Substitutions in an antibody Fv designed against Enhancer of rudimentary homolog

The target was Enhancer of rudimentary homolog from Tieghemiomyces parasiticus.

Target sequence: MGNHTILLVQPKDSSTRTYYDFANVSLMCEAITAMYERRLKKLNPRSEHINYHIDDLRKFIDNFSDISALVFNAQTVSYLPHDREWIKNSIYNHLKRLAQK

Starting Fv, numbered sequentially along each chain: VH: EVQLVESGGSVVQPGRALRLSCAASGITLGDYAMYWVRQAPGKGLEWLGVIYGGSGSIYYADSVKGRFTISRDNSKNTLYLQMNSLRIEDTAVYYCAKSPSGRKVDLGGMEVWGQGTTVTVSS VL: QSVLTQPRSVSGSPGQSVTISCTGTSSDGVYSDFVSWYQQHPGKAPKFMIYDVSKRASGVPDRFSGSKSGNTASLIISGLQAEDEADYYCSSVTPSGKSVFGGGTQLTVL

In silico complex, binder last:
Amino acid sequence: MGNHTILLVQPKDSSTRTYYDFANVSLMCEAITAMYERRLKKLNPRSEHINYHIDDLRKFIDNFSDISALVFNAQTVSYLPHDREWIKNSIYNHLKRLAQK
Amino acid sequence: EVQLVESGGSVVQPGRALRLSCAASGITLGDYAMYWVRQAPGKGLEWLGVIYGGSGSIYYADSVKGRFTISRDNSKNTLYLQMNSLRIEDTAVYYCAKSPSGRKVDLGGMEVWGQGTTVTVSS
Amino acid sequence: QSVLTQPRSVSGSPGQSVTISCTGTSSDGVYSDFVSWYQQHPGKAPKFMIYDVSKRASGVPDRFSGSKSGNTASLIISGLQAEDEADYYCSSVTPSGKSVFGGGTQLTVL
Repeated sequence: MGNHTILLVQPKDSSTRTYYDFANVSLMCEAITAMYERRLKKLNPRSEHINYHIDDLRKFIDNFSDISALVFNAQTVSYLPHDREWIKNSIYNHLKRLAQK
Repeated sequence: EVQLVESGGSVVQPGRALRLSCAASGITLGDYAMYWVRQAPGKGLEWLGVIYGGSGSIYYADSVKGRFTISRDNSKNTLYLQMNSLRIEDTAVYYCAKSPSGRKVDLGGMEVWGQGTTVTVSS
Repeated sequence: QSVLTQPRSVSGSPGQSVTISCTGTSSDGVYSDFVSWYQQHPGKAPKFMIYDVSKRASGVPDRFSGSKSGNTASLIISGLQAEDEADYYCSSVTPSGKSVFGGGTQLTVL
């Protein structure tokens, strides 16, 4: 069971601000990973497979002018804010869970 | 069958340059993370660096950064290690290795190794 | 800067079990969650044995297993055989995209 998650991004200047929402943190992590993988496919259209190190993904996240997440907490009935470092750690933990089986 | 074959090892004097090759067969080299690792006589394994096919990123161990360059030629399915300003302590067997199949993100692991090529730096 | 510490040597008799430890001790941190293990016989290239802490590589016998507790990964070899006499290395990755090896452990089968 997950908590509703809002991803707030600003890739460049303030005119590029947007948001995405997800049923849980895990889906947010998948979406960010998919954003990076789509970029790699565009940069390397001749490659049959895409590979990268997690640090490449972290650098991708660091290139956003701003990025943060709001995660719903049912006990307080409010959204808790989380910064770029929390998002990077969430993606690491997501990848760890996928690798364990 | 996946095979990696290193070549180019020789005896050279300090300060010289040398280029090692790692020819891959049974895989498309650009689909994997490709590693260089060395082992000095009687010593342990030392990771030197990695190149990623997807992202194009290259990472180096601090001990060789600035002196060694990793590259590849996808048309020849070959990985390279250019070694400049060689020192006596660079004497070692040099191995190439590839990441495990079936994963996009590299979480470590050197699934297939070559047999190694020997570099001796002596005056 | 050593980031993974292994014992220099371990020994055991045929049929016994041995454990080889690999502990992260670096200020830079090492992801112990993605530890891999390699076996190396004299004059040979390393052989991929265990990855992601506990998964066996293709063709590796069941008597080789891996585990983790805290910041220490372990390679466990049960039912020791003479051919298990070799050097064993752990490896992991850092957050900055580099890999590191432990110093290696020489296993002697008596």

All structures and binding effects described here were predicted by computation, and none was measured.

In round 1, with heavy L107F in CDR-H3, the target was predicted to be engaged about as well as by the starting design, which served as the reference. The leucine had only grazed target A99, whereas the phenylalanine packed against helical target residues Y92, L95 and A99. Heavy Y59 gained a hydrogen bond to target D55, but heavy S55 lost its packing on target Y52 and light P95 its backbone hydrogen bond to target R58. These changes may have cancelled out, and the substitution was not kept.

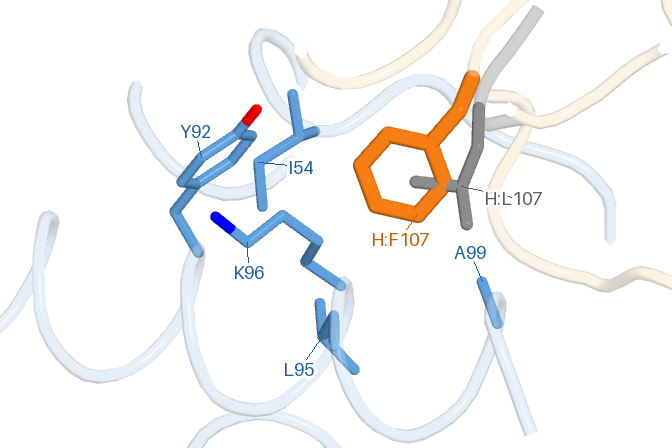
Heavy L107F near target Y92, L95 and A99, with the old side chain gray, the new one orange and target residues blue. Here and below, any dashes link polar atoms that lie close in one sampled model; some don't hold up in repeat predictions, and the text doesn't count them.

Round 2 tested heavy D31I in CDR-H1, and predicted binding went down. The aspartate had packed on target H49 and made a backbone hydrogen bond to target N51, although it lay near the like charge of target E48. The variant could not be placed reliably on the target. Isoleucine probably suited this polar patch poorly, and it was discarded.

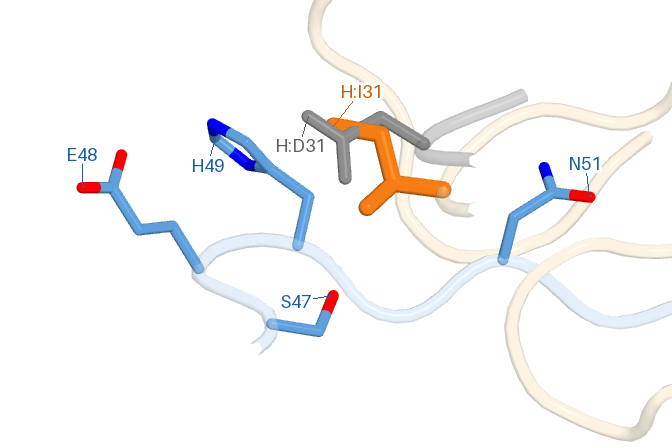
Heavy D31I with target S47, E48, H49 and N51.

In round 3, the computed affinity of heavy S57T, in CDR-H2, came out behind the reference. The serine had hydrogen-bonded to target D56. Threonine retains a hydroxyl, so its extra methyl group may have hindered that bond, but no dependable model of the complex emerged to show this. Serine was retained.

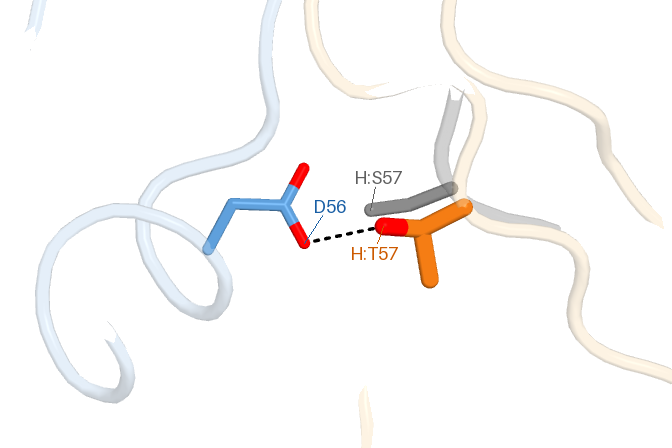
Heavy S57T with target D56.

Round 4 combined heavy D31E, heavy Y52T and light V93L, and the variant was predicted to bind better than the reference. The longer heavy E31 packed on and hydrogen-bonded to target S47 and paired backbones with target N51. In CDR-H2, heavy Y52 had packed on target Y52 and H53; the smaller threonine packed on H53 and D56 and hydrogen-bonded to D56. In CDR-L3, leucine rested against target H53, which valine had scarcely reached. Hydrogen bonds to target N51 also shifted from heavy G53 and G54 toward heavy S99, R103 and K104. No single substitution could be credited, and all three entered the new reference.

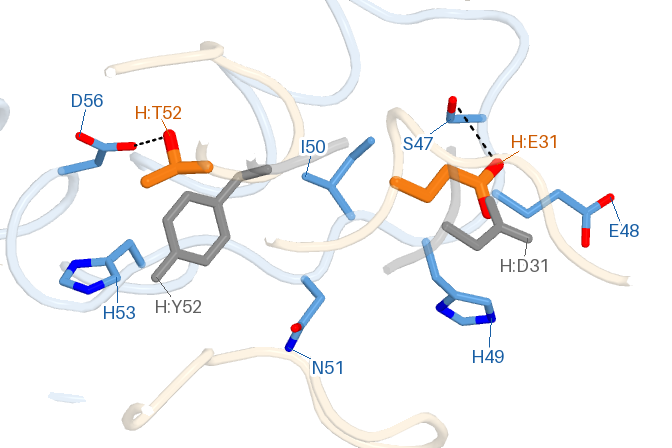
Heavy D31E and Y52T with target S47, N51, H53 and D56.

In round 5, with light D33G in CDR-L1, modelled engagement of the target was far weaker than for the reference. The aspartate had packed against target Y92 and K96, hydrogen-bonding to the first and forming a salt bridge with the second. Glycine can supply none of these side-chain interactions, which plausibly explained why no reliable complex was obtained. Aspartate was kept.

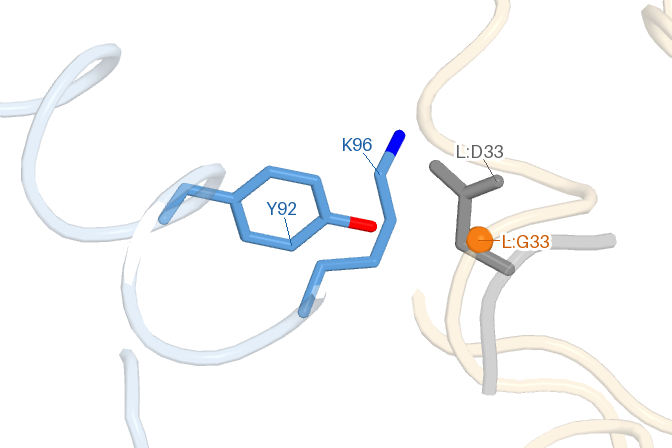
Light D33G with target Y92 and K96.

Round 6 tested heavy L107F on the updated reference, and predicted binding went up. Here the leucine had packed only on target I54, while the phenylalanine spanned I54, Y92 and L95, a hydrophobic surface well suited to an aromatic ring. Heavy K104 gained packing on target Y52 and lost a backbone hydrogen bond to N51, and light D33 and D52 lost packing on target Y92 and A99, respectively. The contrast with round 1 suggested that the ring's value depended on the surrounding residues. This variant became the reference.

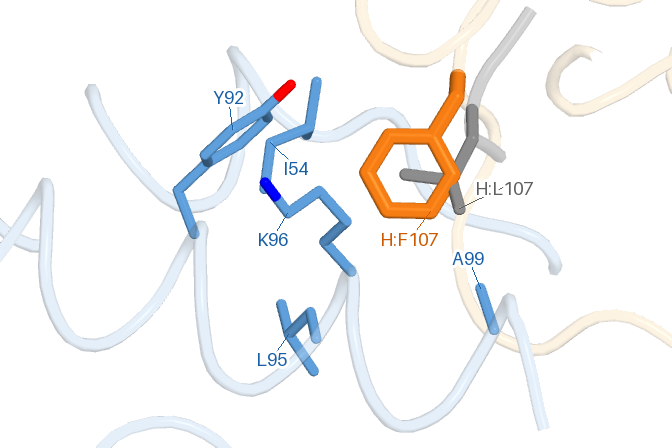
Heavy L107F with target I54, Y92 and L95.

In round 7, the expected affinity of heavy G54E, in CDR-H2, fell far behind the reference. The glycine had lain just within reach of target L40, N44 and I50. Glutamate packed on L40 and N44 and hydrogen-bonded to N44 and S47. Heavy S55 traded a hydrogen bond to target Y36 for one to D56, and heavy E31 and V105 both lost backbone hydrogen bonds to target N51. The contacts alone did not explain so large a drop, although the loop may have needed glycine's small size or flexibility. The substitution was rejected.

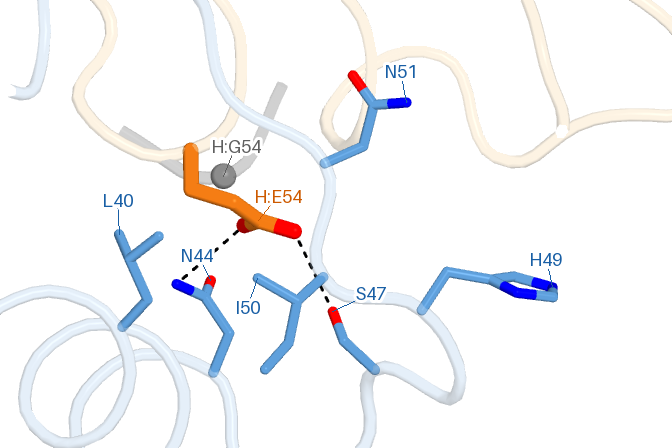
Heavy G54E with target L40, N44, S47 and I50.

In round 8, heavy V105G in CDR-H3 was predicted to bind far worse than the reference. The valine had packed against target Y52, I54 and L95 while making a backbone hydrogen bond to N51. No trustworthy binding mode was found with glycine, which probably left that hydrophobic surface uncovered and loosened the loop. Valine stayed.

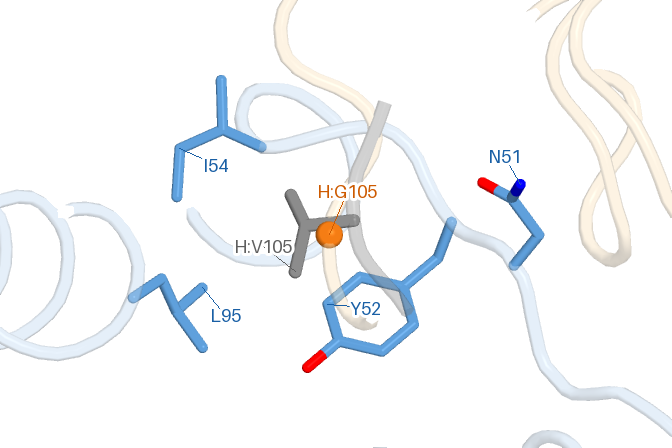
Heavy V105G with target N51, Y52, I54 and L95.

In round 9, with heavy G53Q in CDR-H2, the target was predicted to be engaged better than by the reference. The glycine had only brushed target I50, N51, Y52 and D56. Glutamine packed on N51 and Y52 and hydrogen-bonded to N51 and the backbone of H53, so a long, neutral amide appeared to suit this target loop. Heavy S57 gained a hydrogen bond to target K59 and heavy K104 gained packing on I50, while heavy E31 lost its contacts with target S47 and N51. The variant was carried forward as the reference.

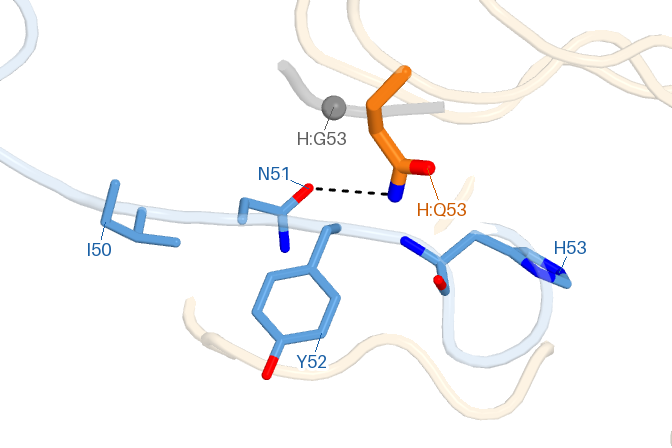
Heavy G53Q with target N51, Y52 and H53.

Round 10 joined heavy I58T, heavy K104L and light Y31L, and predicted binding dropped sharply. Heavy I58, in CDR-H2, had made no consistent contact with the target. Heavy K104, in CDR-H3, had formed a salt bridge with target E37, packed on E37 and I50, and paired backbones with Y52. Light Y31, in CDR-L1, had hydrogen-bonded to target R58 and packed on R58 and Y92. The variant's position on the target was uncertain. Losing the lysine charge or the tyrosine hydroxyl could have been responsible, but the effects were inseparable, and none of the three was kept.

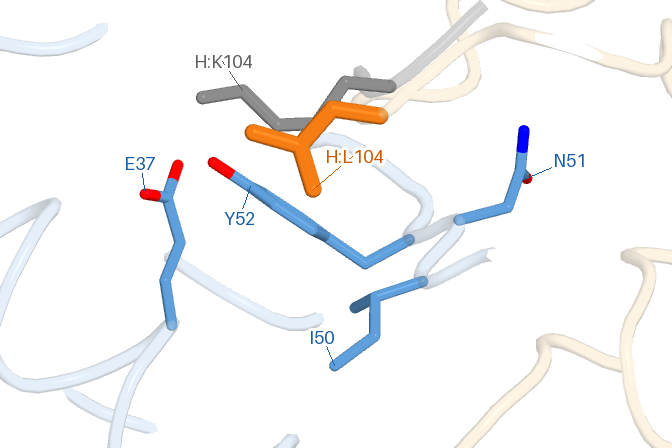
Heavy K104L with target E37, I50 and Y52.

In round 11, the computed affinity of a variant carrying heavy Q53G, heavy F107L and light Y31I came out far behind the reference. The heavy substitutions reversed rounds 9 and 6, removing the amide that bonded to target N51 and H53 and the ring that lay on I54, Y92 and L95. Isoleucine also lacked the hydroxyl that light Y31 had offered target R58. No reliable complex was modelled, the loss could not be apportioned, and the reference was unchanged.

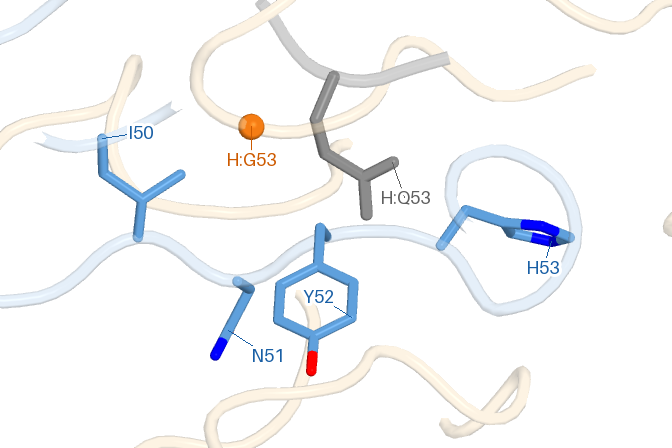
Heavy Q53G with target N51, Y52 and H53.

In round 12, heavy D106N, heavy F107L and light L93V together were expected to bind far worse than the reference. Heavy D106, in CDR-H3, had paired backbones with target Y52 and I54 and packed on H53. Asparagine could in principle keep those bonds, so the role of the charge was unclear. The other two substitutions restored smaller side chains, which had earlier packed less extensively on the hydrophobic surface and on target H53. The variant gave no dependable binding mode and was set aside.

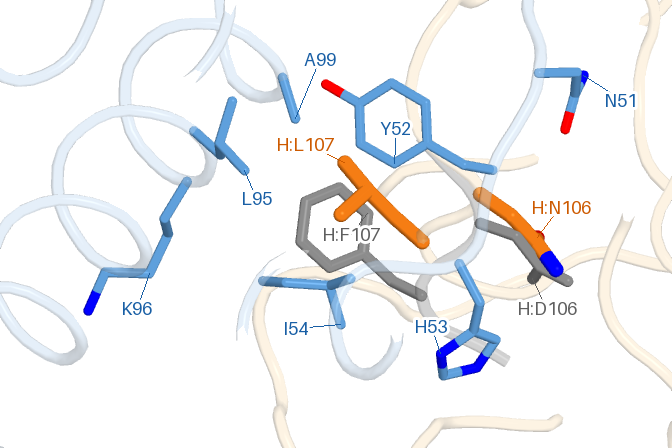
Heavy D106N and F107L with target Y52, H53, I54 and L95.

In round 13, with heavy F107Y, light Y31W and light F34W, modelled engagement was far poorer than for the reference. All three original rings had packed on target Y92, and light F34, in CDR-L1, had also covered K96 and A99. Enlarging them together may have crowded this shared surface, but the complex was too uncertain to identify a cause. None was retained.

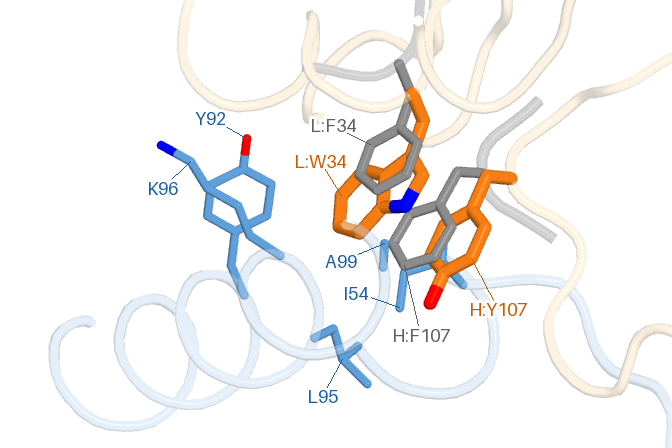
Light F34W and heavy F107Y with target I54, Y92, L95, K96 and A99.

Round 14 tested heavy F107H alone, and predicted binding went steeply down. The phenylalanine had covered target I54, Y92 and L95, and the histidine variant could not be positioned with confidence. Since leucine had been tolerated here in earlier designs, the polarity of the imidazole was a likelier cause than its smaller size. Phenylalanine was kept.

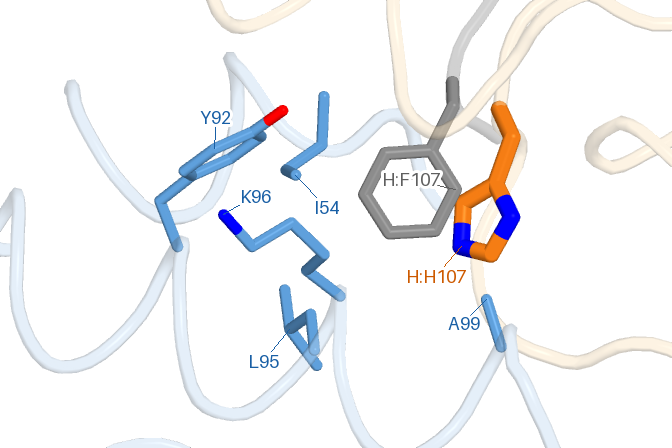
Heavy F107H with target I54, Y92 and L95.

In round 15, the predicted affinity of light S96K, in CDR-L3, came out about even with the reference. Both serine and lysine made only glancing contact with target D55, and the added positive charge formed no salt bridge. The position appeared peripheral, and serine was retained.

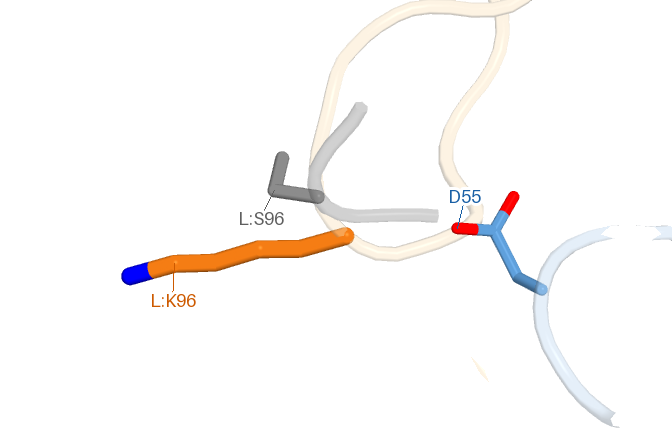
Light S96K with target D55.

The best design was the reference established in round 9, carrying heavy D31E, Y52T, G53Q and L107F and light V93L. It was predicted to bind far better than the starting Fv, with a confidently modelled interface.

Final Fv: VH: EVQLVESGGSVVQPGRALRLSCAASGITLGEYAMYWVRQAPGKGLEWLGVITQGSGSIYYADSVKGRFTISRDNSKNTLYLQMNSLRIEDTAVYYCAKSPSGRKVDFGGMEVWGQGTTVTVSS VL: QSVLTQPRSVSGSPGQSVTISCTGTSSDGVYSDFVSWYQQHPGKAPKFMIYDVSKRASGVPDRFSGSKSGNTASLIISGLQAEDEADYYCSSLTPSGKSVFGGGTQLTVL

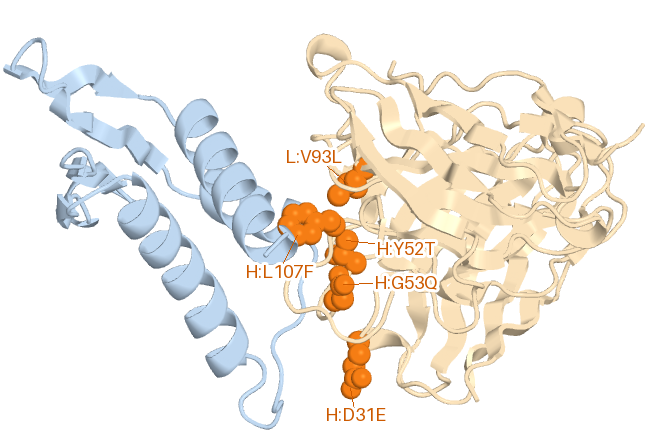
The final complex, with the target pale blue, the Fv pale orange and side chains that differ from the start shown as orange spheres.

Overall, the predictions favored a binder that hydrogen-bonded along target I50 to I54 and covered the adjoining hydrophobic surface. Heavy R103, K104 and D106 supplied backbone hydrogen bonds, and heavy Q53 added a neutral amide. Heavy V105 and F107 provided nonpolar packing on target I54 and L95, while light Y31 and F34 joined F107 around target Y92, and light L93 met target H53. Around this core, the favored design placed a positive charge at heavy 104 for target E37, a negative charge at light 33 for K96, small hydroxyl side chains at heavy 52 and 57 for D56, and a tyrosine at light 31 for R58. The predictions disfavored glycine at heavy 105 or light 33, histidine at heavy 107, glutamate at heavy 54, isoleucine at heavy 31, threonine at heavy 57, and enlarging the three rings around target Y92 at once.